User: The target is a HEPN domain-containing protein from Micrococcales.

Target sequence: MTRWATGAEQIMAMLTAGELEQVAPSPQNAARLLAEADRHLRSAALLGPDDPAGAYDMLYAAARKAMAAALAVQGLRATSKGGHLAVQDAVTHQLGATGSVVRPFGRLRRTRNDADYPRLDSPELTVEDVHEDLPKARQIVSAMTALLPHLAPWR

Starting minibinder: SLEELFEKIEEELSEFEQELVLFLISVKVFDEFSDDFDDEDREERRSDLKEMFESMMKRLVKLIALIYRYLSRSDFSDFERFVERR

Predicted starting complex, target first:
Amino acid sequence: MTRWATGAEQIMAMLTAGELEQVAPSPQNAARLLAEADRHLRSAALLGPDDPAGAYDMLYAAARKAMAAALAVQGLRATSKGGHLAVQDAVTHQLGATGSVVRPFGRLRRTRNDADYPRLDSPELTVEDVHEDLPKARQIVSAMTALLPHLAPWR
Amino acid sequence: SLEELFEKIEEELSEFEQELVLFLISVKVFDEFSDDFDDEDREERRSDLKEMFESMMKRLVKLIALIYRYLSRSDFSDFERFVERR
């Protein structure tokens, strides 16, 4: 079986740049990452009223880990050089022209970053922010779970 | 050559299959989560689904054209061998 064809040129460029690395393909690690993502979503829902910033970090981590799971089943992993952006970029390239199921991730990342490095006029995260964005993280986790069986090891 | 044409058909079919998988996942996710989003987000996602469908249809048209060219140039011996393997 050949590797996932969409975005292959971009994935090769990321590998050459050291933003991604090839590792042994691991359905086991992918399953672990998705299980962790599910736990983070539950924690975010519970923590939202009490600690909205912490809950937002958890829903963001859930979405990131779900995308990392899609990479892991292919034997791909973001390096420290590539970071969270490499996870987003790799999956976005592989989803093709729209990438619509993971499009919300960019907003989640920017919102979390603004909370971590607030500007003078930046409002604090609220439970309403968590409520609004938690379904977006759930969507990404659901989409990556459904995508996993269709992904083959990266050659 | 006929071999090159067949290889192009295989490539386009593989890409169509991947687009179809992504479209079906996108529909599933839209159905599951649409009530959780506001009207603006929901409409944006509907527009995304429409674009994905249109892209798939354009690829399907291209694929049909390639298959027609292949069949116009091939002979029955290739088809006969395929049938006999079944």

Reply: All structures and binding outcomes here are computed predictions, not experimental measurements.

User: What do the binder substitutions S26F, E32T and D48N do in the first trial?

Reply: They are predicted to diminish binding, so the starting design remains the incumbent. F26 gains contact with target T98 and V101, but T32 loses the hydrogen bond to target S142, and neutral N48 gives up the salt bridge to target R103. These polar losses may outweigh the added packing.

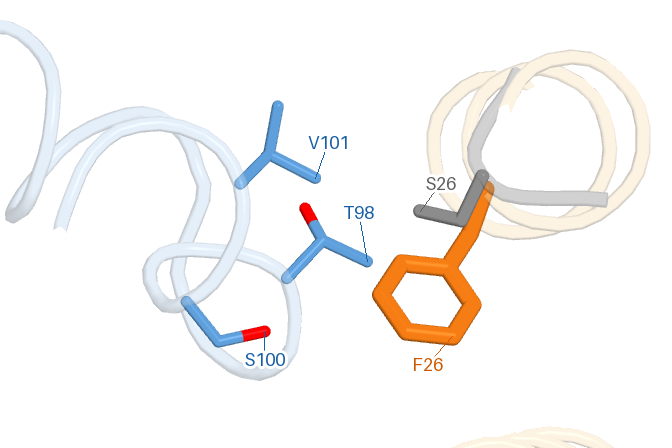
S26F beside target T98, S100 and V101, with the old side chain gray, the new one orange and target residues blue. Only one of the repeated predictions is pictured each time, with dashes for its possible hydrogen bonds; the text goes by what most predictions agree on, which may be fewer bonds.

User: What about S14N, E17K and Q18D in the first helix?

Reply: Predicted binding is stronger, and this becomes the incumbent. Like the glutamine, D18 hydrogen-bonds to target T6 and the backbone of A5 and T6, but it nestles against both as well as W4. A short carboxylate plausibly suits this exposed loop backbone. N14 and K17 also graze target T2, so the credit cannot be assigned.

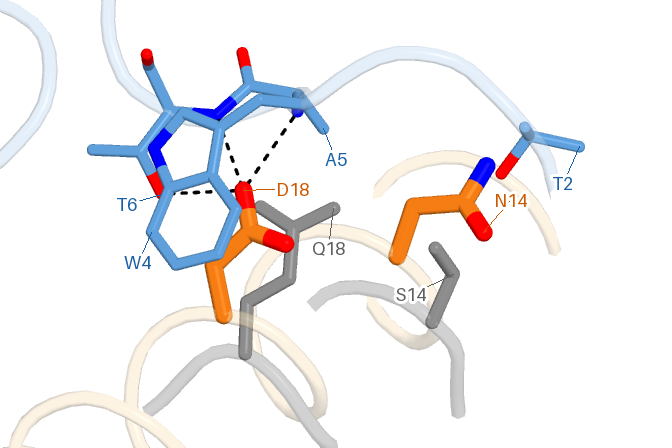
Q18D and S14N with target T2, W4, A5 and T6.

User: And D18F, R45V and E51I?

Reply: The variant scores far below the incumbent and is dropped. Its placement is too uncertain to read contacts from. Nonpolar side chains cannot reproduce D18's hydrogen bonds to the target loop or R45's to target Q139, which may explain the result.

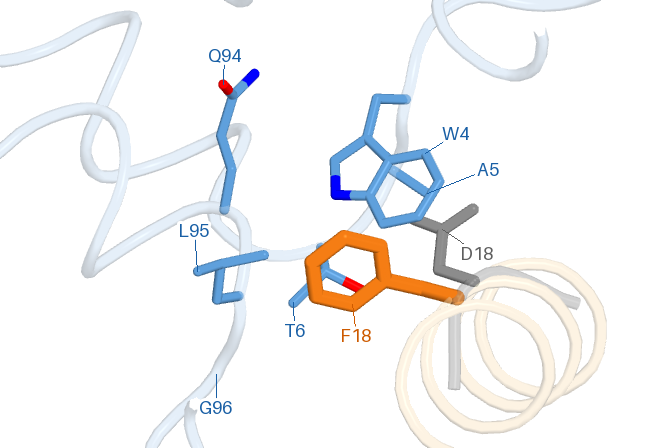
D18F laid onto the earlier design's pose, near target W4, A5, T6 and L95.

User: How do V21I, S34G and D36Y fare?

Reply: They are predicted to boost binding, and all carry forward. I21 sits against target W4 and H150 as valine did, and Y36 keeps the contact with target P135. Both offer more nonpolar surface to rings, a possible source of the gain. G34 stays off the target, and binder E32 loses its bond to target S142.

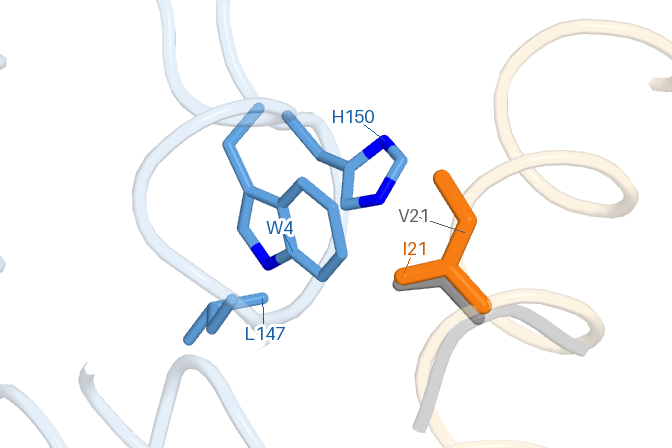
V21I with target W4, L147 and H150.

User: What happens with I9V, V29I and E84K?

Reply: This design is inferior by the score and is set aside. Only position 29 meets the target: isoleucine keeps Q139 and A143 but trades V101 for S142. Binder F37 also loses target K136 and Q139, so the extra bulk may disturb the neighboring fit.

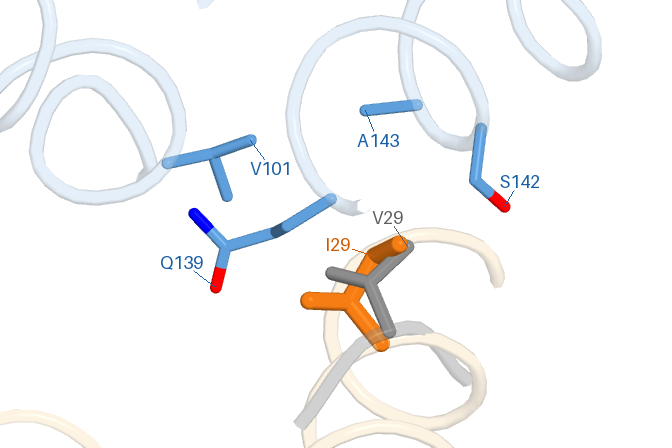
V29I among target V101, Q139, S142 and A143.

User: Next, D48E, M52A and L63F?

Reply: Predicted binding is essentially unchanged, and the incumbent stays. The longer E48 keeps a hydrogen bond to target S100, adds one to its backbone, and bridges to target R103. Meanwhile A52 nearly lets go of target A97 and T98, and F63 lies outside the interface. The extra bonds bring no net benefit in this combination.

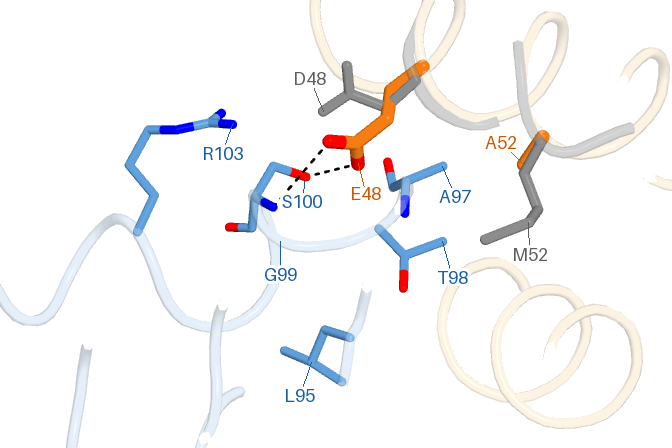
D48E and M52A near target A97, T98, S100 and R103.

User: What if M52A comes with E15L and V61K?

Reply: That design is predicted to bind more tightly and takes over as the incumbent. L15 rests on target A5, which glutamate only brushed, and leucine is a natural partner for that methyl group. Binder R45 also gains a hydrogen bond to target S100. K61 is away from the target, and A52 again makes little contact, suggesting the methionine is dispensable.

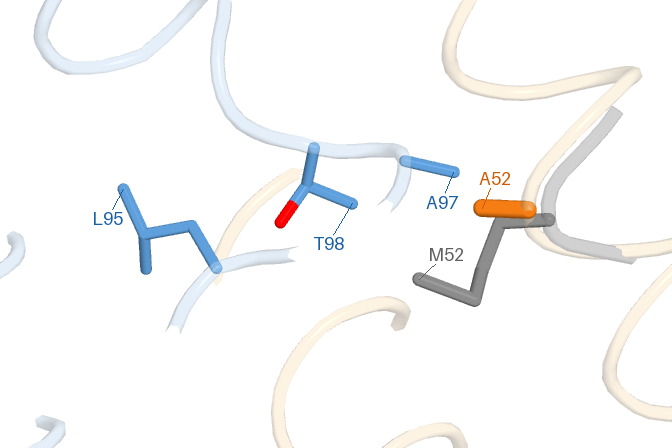
M52A beside target L95, A97 and T98.

User: How about K28Y, Y36E and D48L?

Reply: Predicted binding is much weaker, so none is kept. Y28 loses lysine's hydrogen bond to target S142. L48 lies against target S100 and R103 without the former hydrogen bond or salt bridge, probably a poor match for such polar partners. E36 still meets target P135, though without an aromatic face.

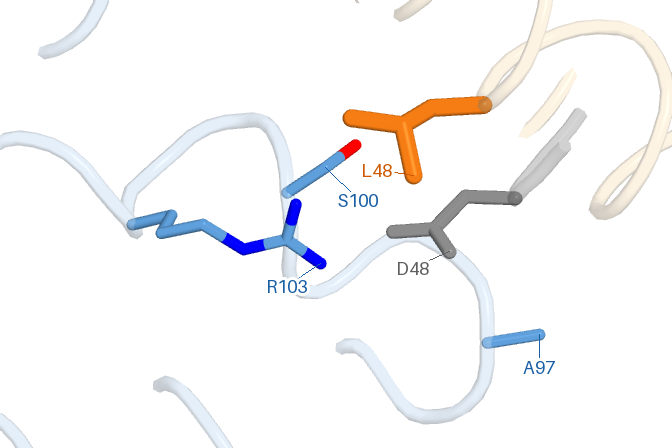
D48L with target A97, S100 and R103.

User: And I21R, F33A and F37L?

Reply: They are predicted to diminish binding sharply, and the incumbent holds. R21 adds a hydrogen bond to target H150, but A33 gives up target R138 and S142 and only skims Q139, while L37 loses target P104 and K136. Removing both rings likely strips away much of the packing at this end.

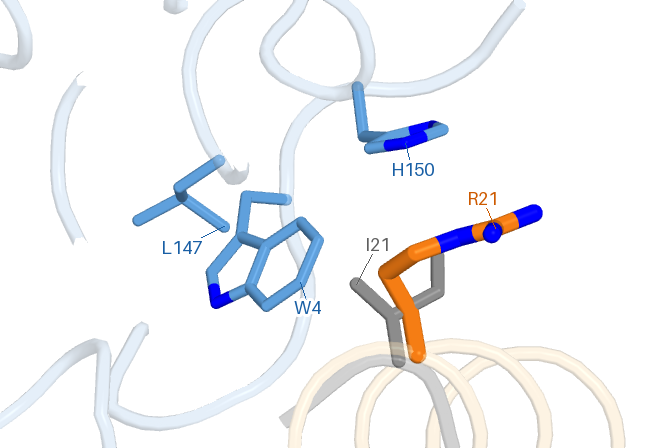
I21R near target W4, L147 and H150.

User: What comes of L15F, F37D and A52H?

Reply: The result scores below the incumbent and is discarded. F15 extends from target A5 to T6, and H52 adds no firm contact. D37 abandons target P104, K136 and Q139, the likeliest cost, since a small charged group cannot cover them as phenylalanine does.

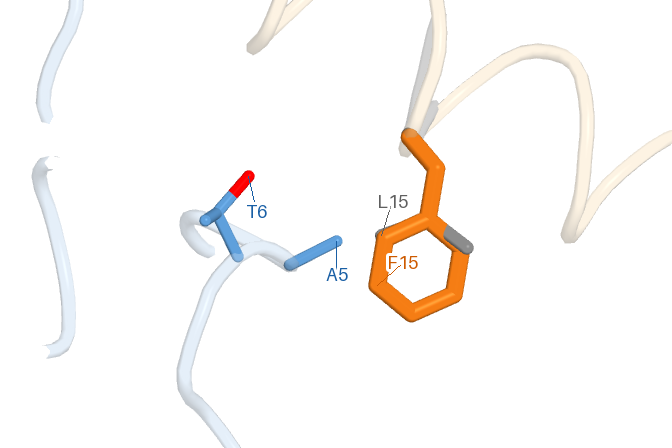
L15F against target A5 and T6.

User: What about S26F and D48N again, now with F37W?

Reply: This one scores about level with the incumbent, which stays. F26 adds target V101 to its T98 contact. W37 hydrogen-bonds to target Q139 but leaves P104 and K136. N48 loses the salt bridge to target R103 yet keeps the bond to S100. Gains and losses may cancel, and that salt bridge appears not to be essential.

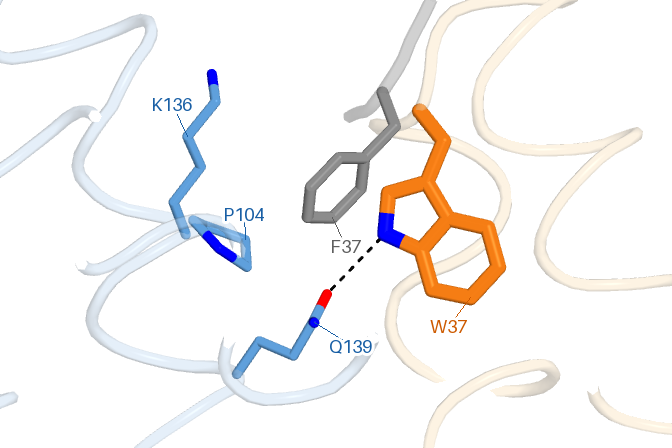
F37W with target P104, K136 and Q139.

User: How do I21M, L22M and F23Y do?

Reply: The variant is predicted to bind more weakly and is not adopted. M21 retains target W4 and H150, M22 adds target T98 and L147 to W4 and L95, and Y23 still only grazes target T98. The contacts do not explain the decline, though flexible methionines may fit less snugly than branched side chains.

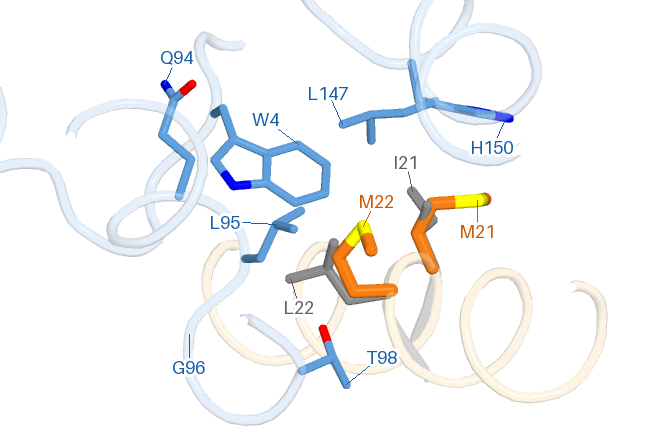
L22M and I21M near target W4, L95, T98, L147 and H150.

User: And I25S, V29T and A52R?

Reply: These are far inferior by the score and are dropped, with no reliable placement on the target. In the incumbent, I25 covers target A143, A146 and L147, and V29 meets target V101, Q139 and A143. Hydroxyl groups probably suit this largely hydrophobic surface poorly, although R52 may contribute.

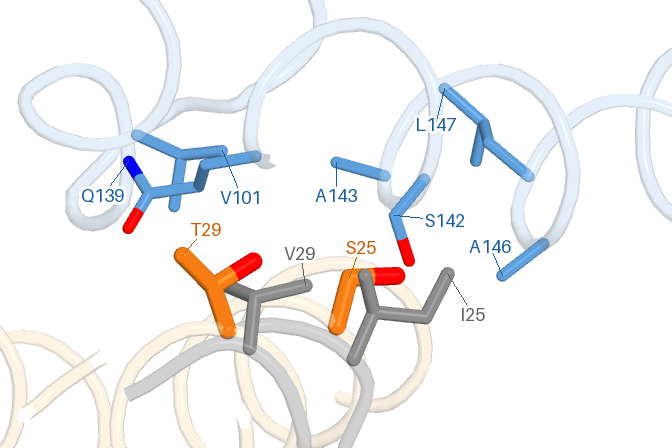
I25S and V29T laid onto the earlier design's pose, near target V101, Q139, A143, A146 and L147.

User: What do D18Q, F23S and F33E do?

Reply: Predicted binding is far weaker, leaving the incumbent in place. Q18 preserves the loop hydrogen bonds but packs less against target T6, and binder I21 loses target W4. E33 keeps target R138 and Q139 but not S142. S23, like the phenylalanine, hardly reaches target T98. These modest shifts explain so large a drop only partly.

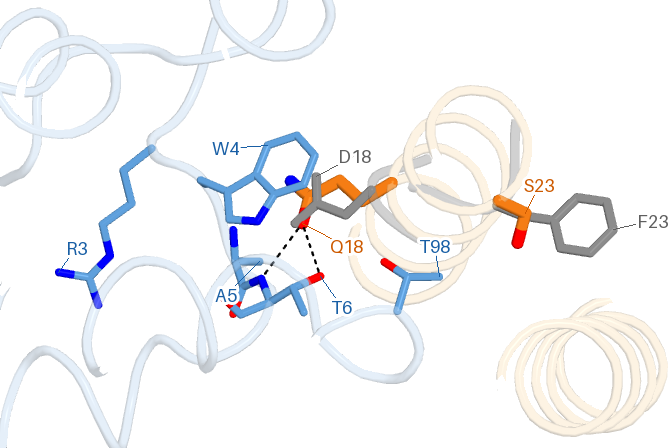
D18Q and F23S with target W4, A5, T6 and T98.

User: What about I21F, L22Q and E44D?

Reply: The design scores below the incumbent and is passed over. F21 keeps target W4 and H150. Q22 gains hydrogen bonds to target T6 and the Q94 backbone, but puts a polar group beside hydrophobic W4 and L95. The shorter D44 loses its salt bridge to target R103. Either of those last two changes could be costly.

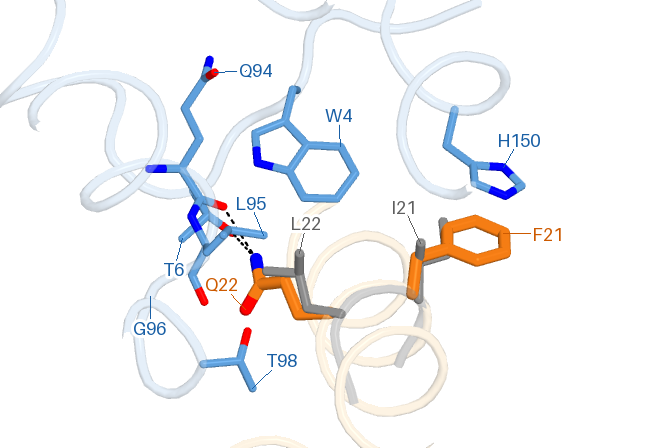
L22Q and I21F near target W4, T6, Q94, L95 and H150.

User: And L15P, E19Q and I21V?

Reply: They are predicted to diminish binding and are not retained. P15 loses target A5, and proline may also distort the binder's helix. Q19 gives up a faint touch on target T6. V21 still reaches target W4 and H150, with a smaller side chain.

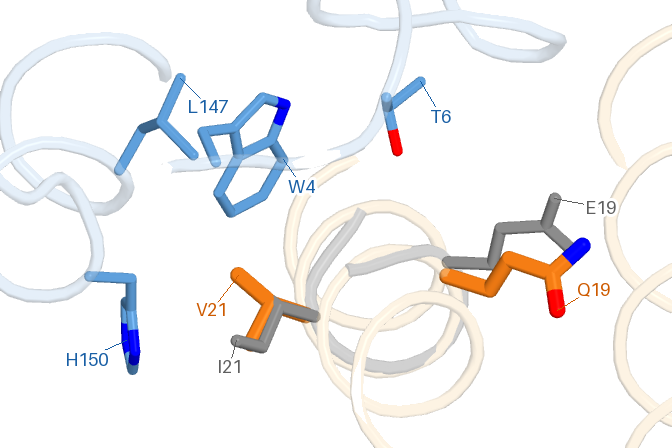
I21V and E19Q with target W4, T6, L147 and H150.

User: How do D18M, L22F and F37W fare?

Reply: This variant is predicted to bind much more weakly, so the incumbent stands. M18 keeps only target W4 and forfeits its hydrogen bonds to the loop, a plausible main cause. F22 spreads onto target Q94, T98 and L147, but may crowd the site, as binder I21 loses target W4. W37 retains just a hydrogen bond to target Q139.

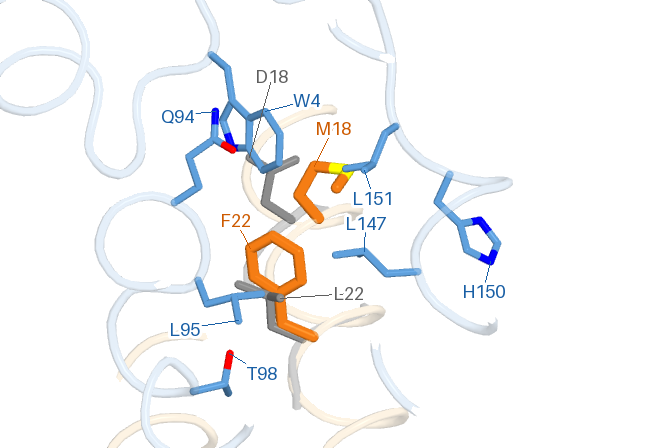
L22F and D18M near target W4, Q94, L95, T98 and L147.

User: What happens with F33E, D48E and E51R?

Reply: The outcome is inferior by the score, and the incumbent remains. E33 hydrogen-bonds to target S142 and touches R138 but leaves Q139. E48 preserves the bonds to target S100 and R103, while R51 loses target A97. Since D48E appeared earlier without a net penalty, suspicion falls on the missing ring or the charge reversal at 51.

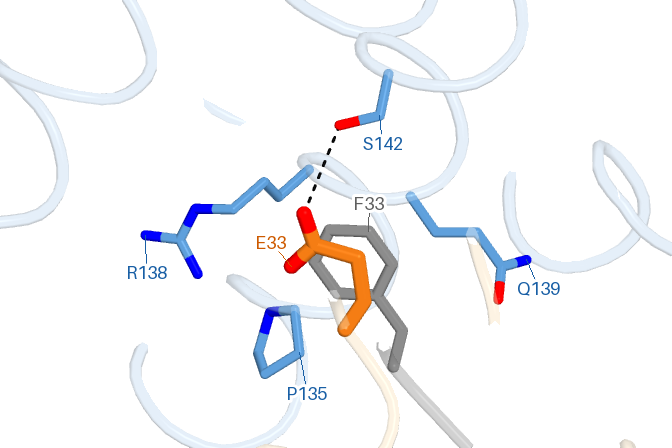
F33E with target P135, R138, Q139 and S142.

User: Which design is best overall, and what does this target want?

Reply: The best carries S14N, E15L, E17K, Q18D, V21I, S34G, D36Y, M52A and V61K. It scores far above the start, with a confidently predicted interface.

Final sequence: SLEELFEKIEEELNLFKDELILFLISVKVFDEFGDYFDDEDREERRSDLKEAFESMMKRLKKLIALIYRYLSRSDFSDFERFVERR

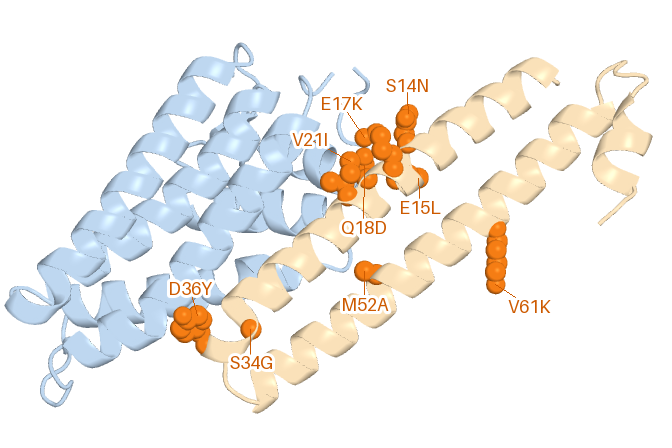
The final complex, with the target pale blue, the binder pale orange and side chains that differ from the start as orange spheres.

Because substitutions came in groups, each position's preference is an inference. The predictions favor a first helix with a small hydrogen-bond acceptor, D18, at the target's A5 and T6 backbone, and nonpolar L15 nearby. Branched hydrophobic side chains follow: binder I21 and L22 around target W4, and binder I25 and V29 over target A143 and its neighbors. Beyond them, the predictions favor aromatic binder residues, with F33 across target R138, Q139 and S142, Y36 on target P135, and F37 against target P104, K136 and Q139.

The second helix is best kept polar, with binder E44 and D48 facing target R103, and binder R45 and D48 bonding to target S100. Position 52 can be small.

The predictions disfavor nonpolar replacements at binder 18 or 48, polar ones at 22, 25 or 29, and losing the rings at 33 or 37. Extra bulk at 22 or 29 also accompanies weaker predicted binding, even when it reaches new target residues.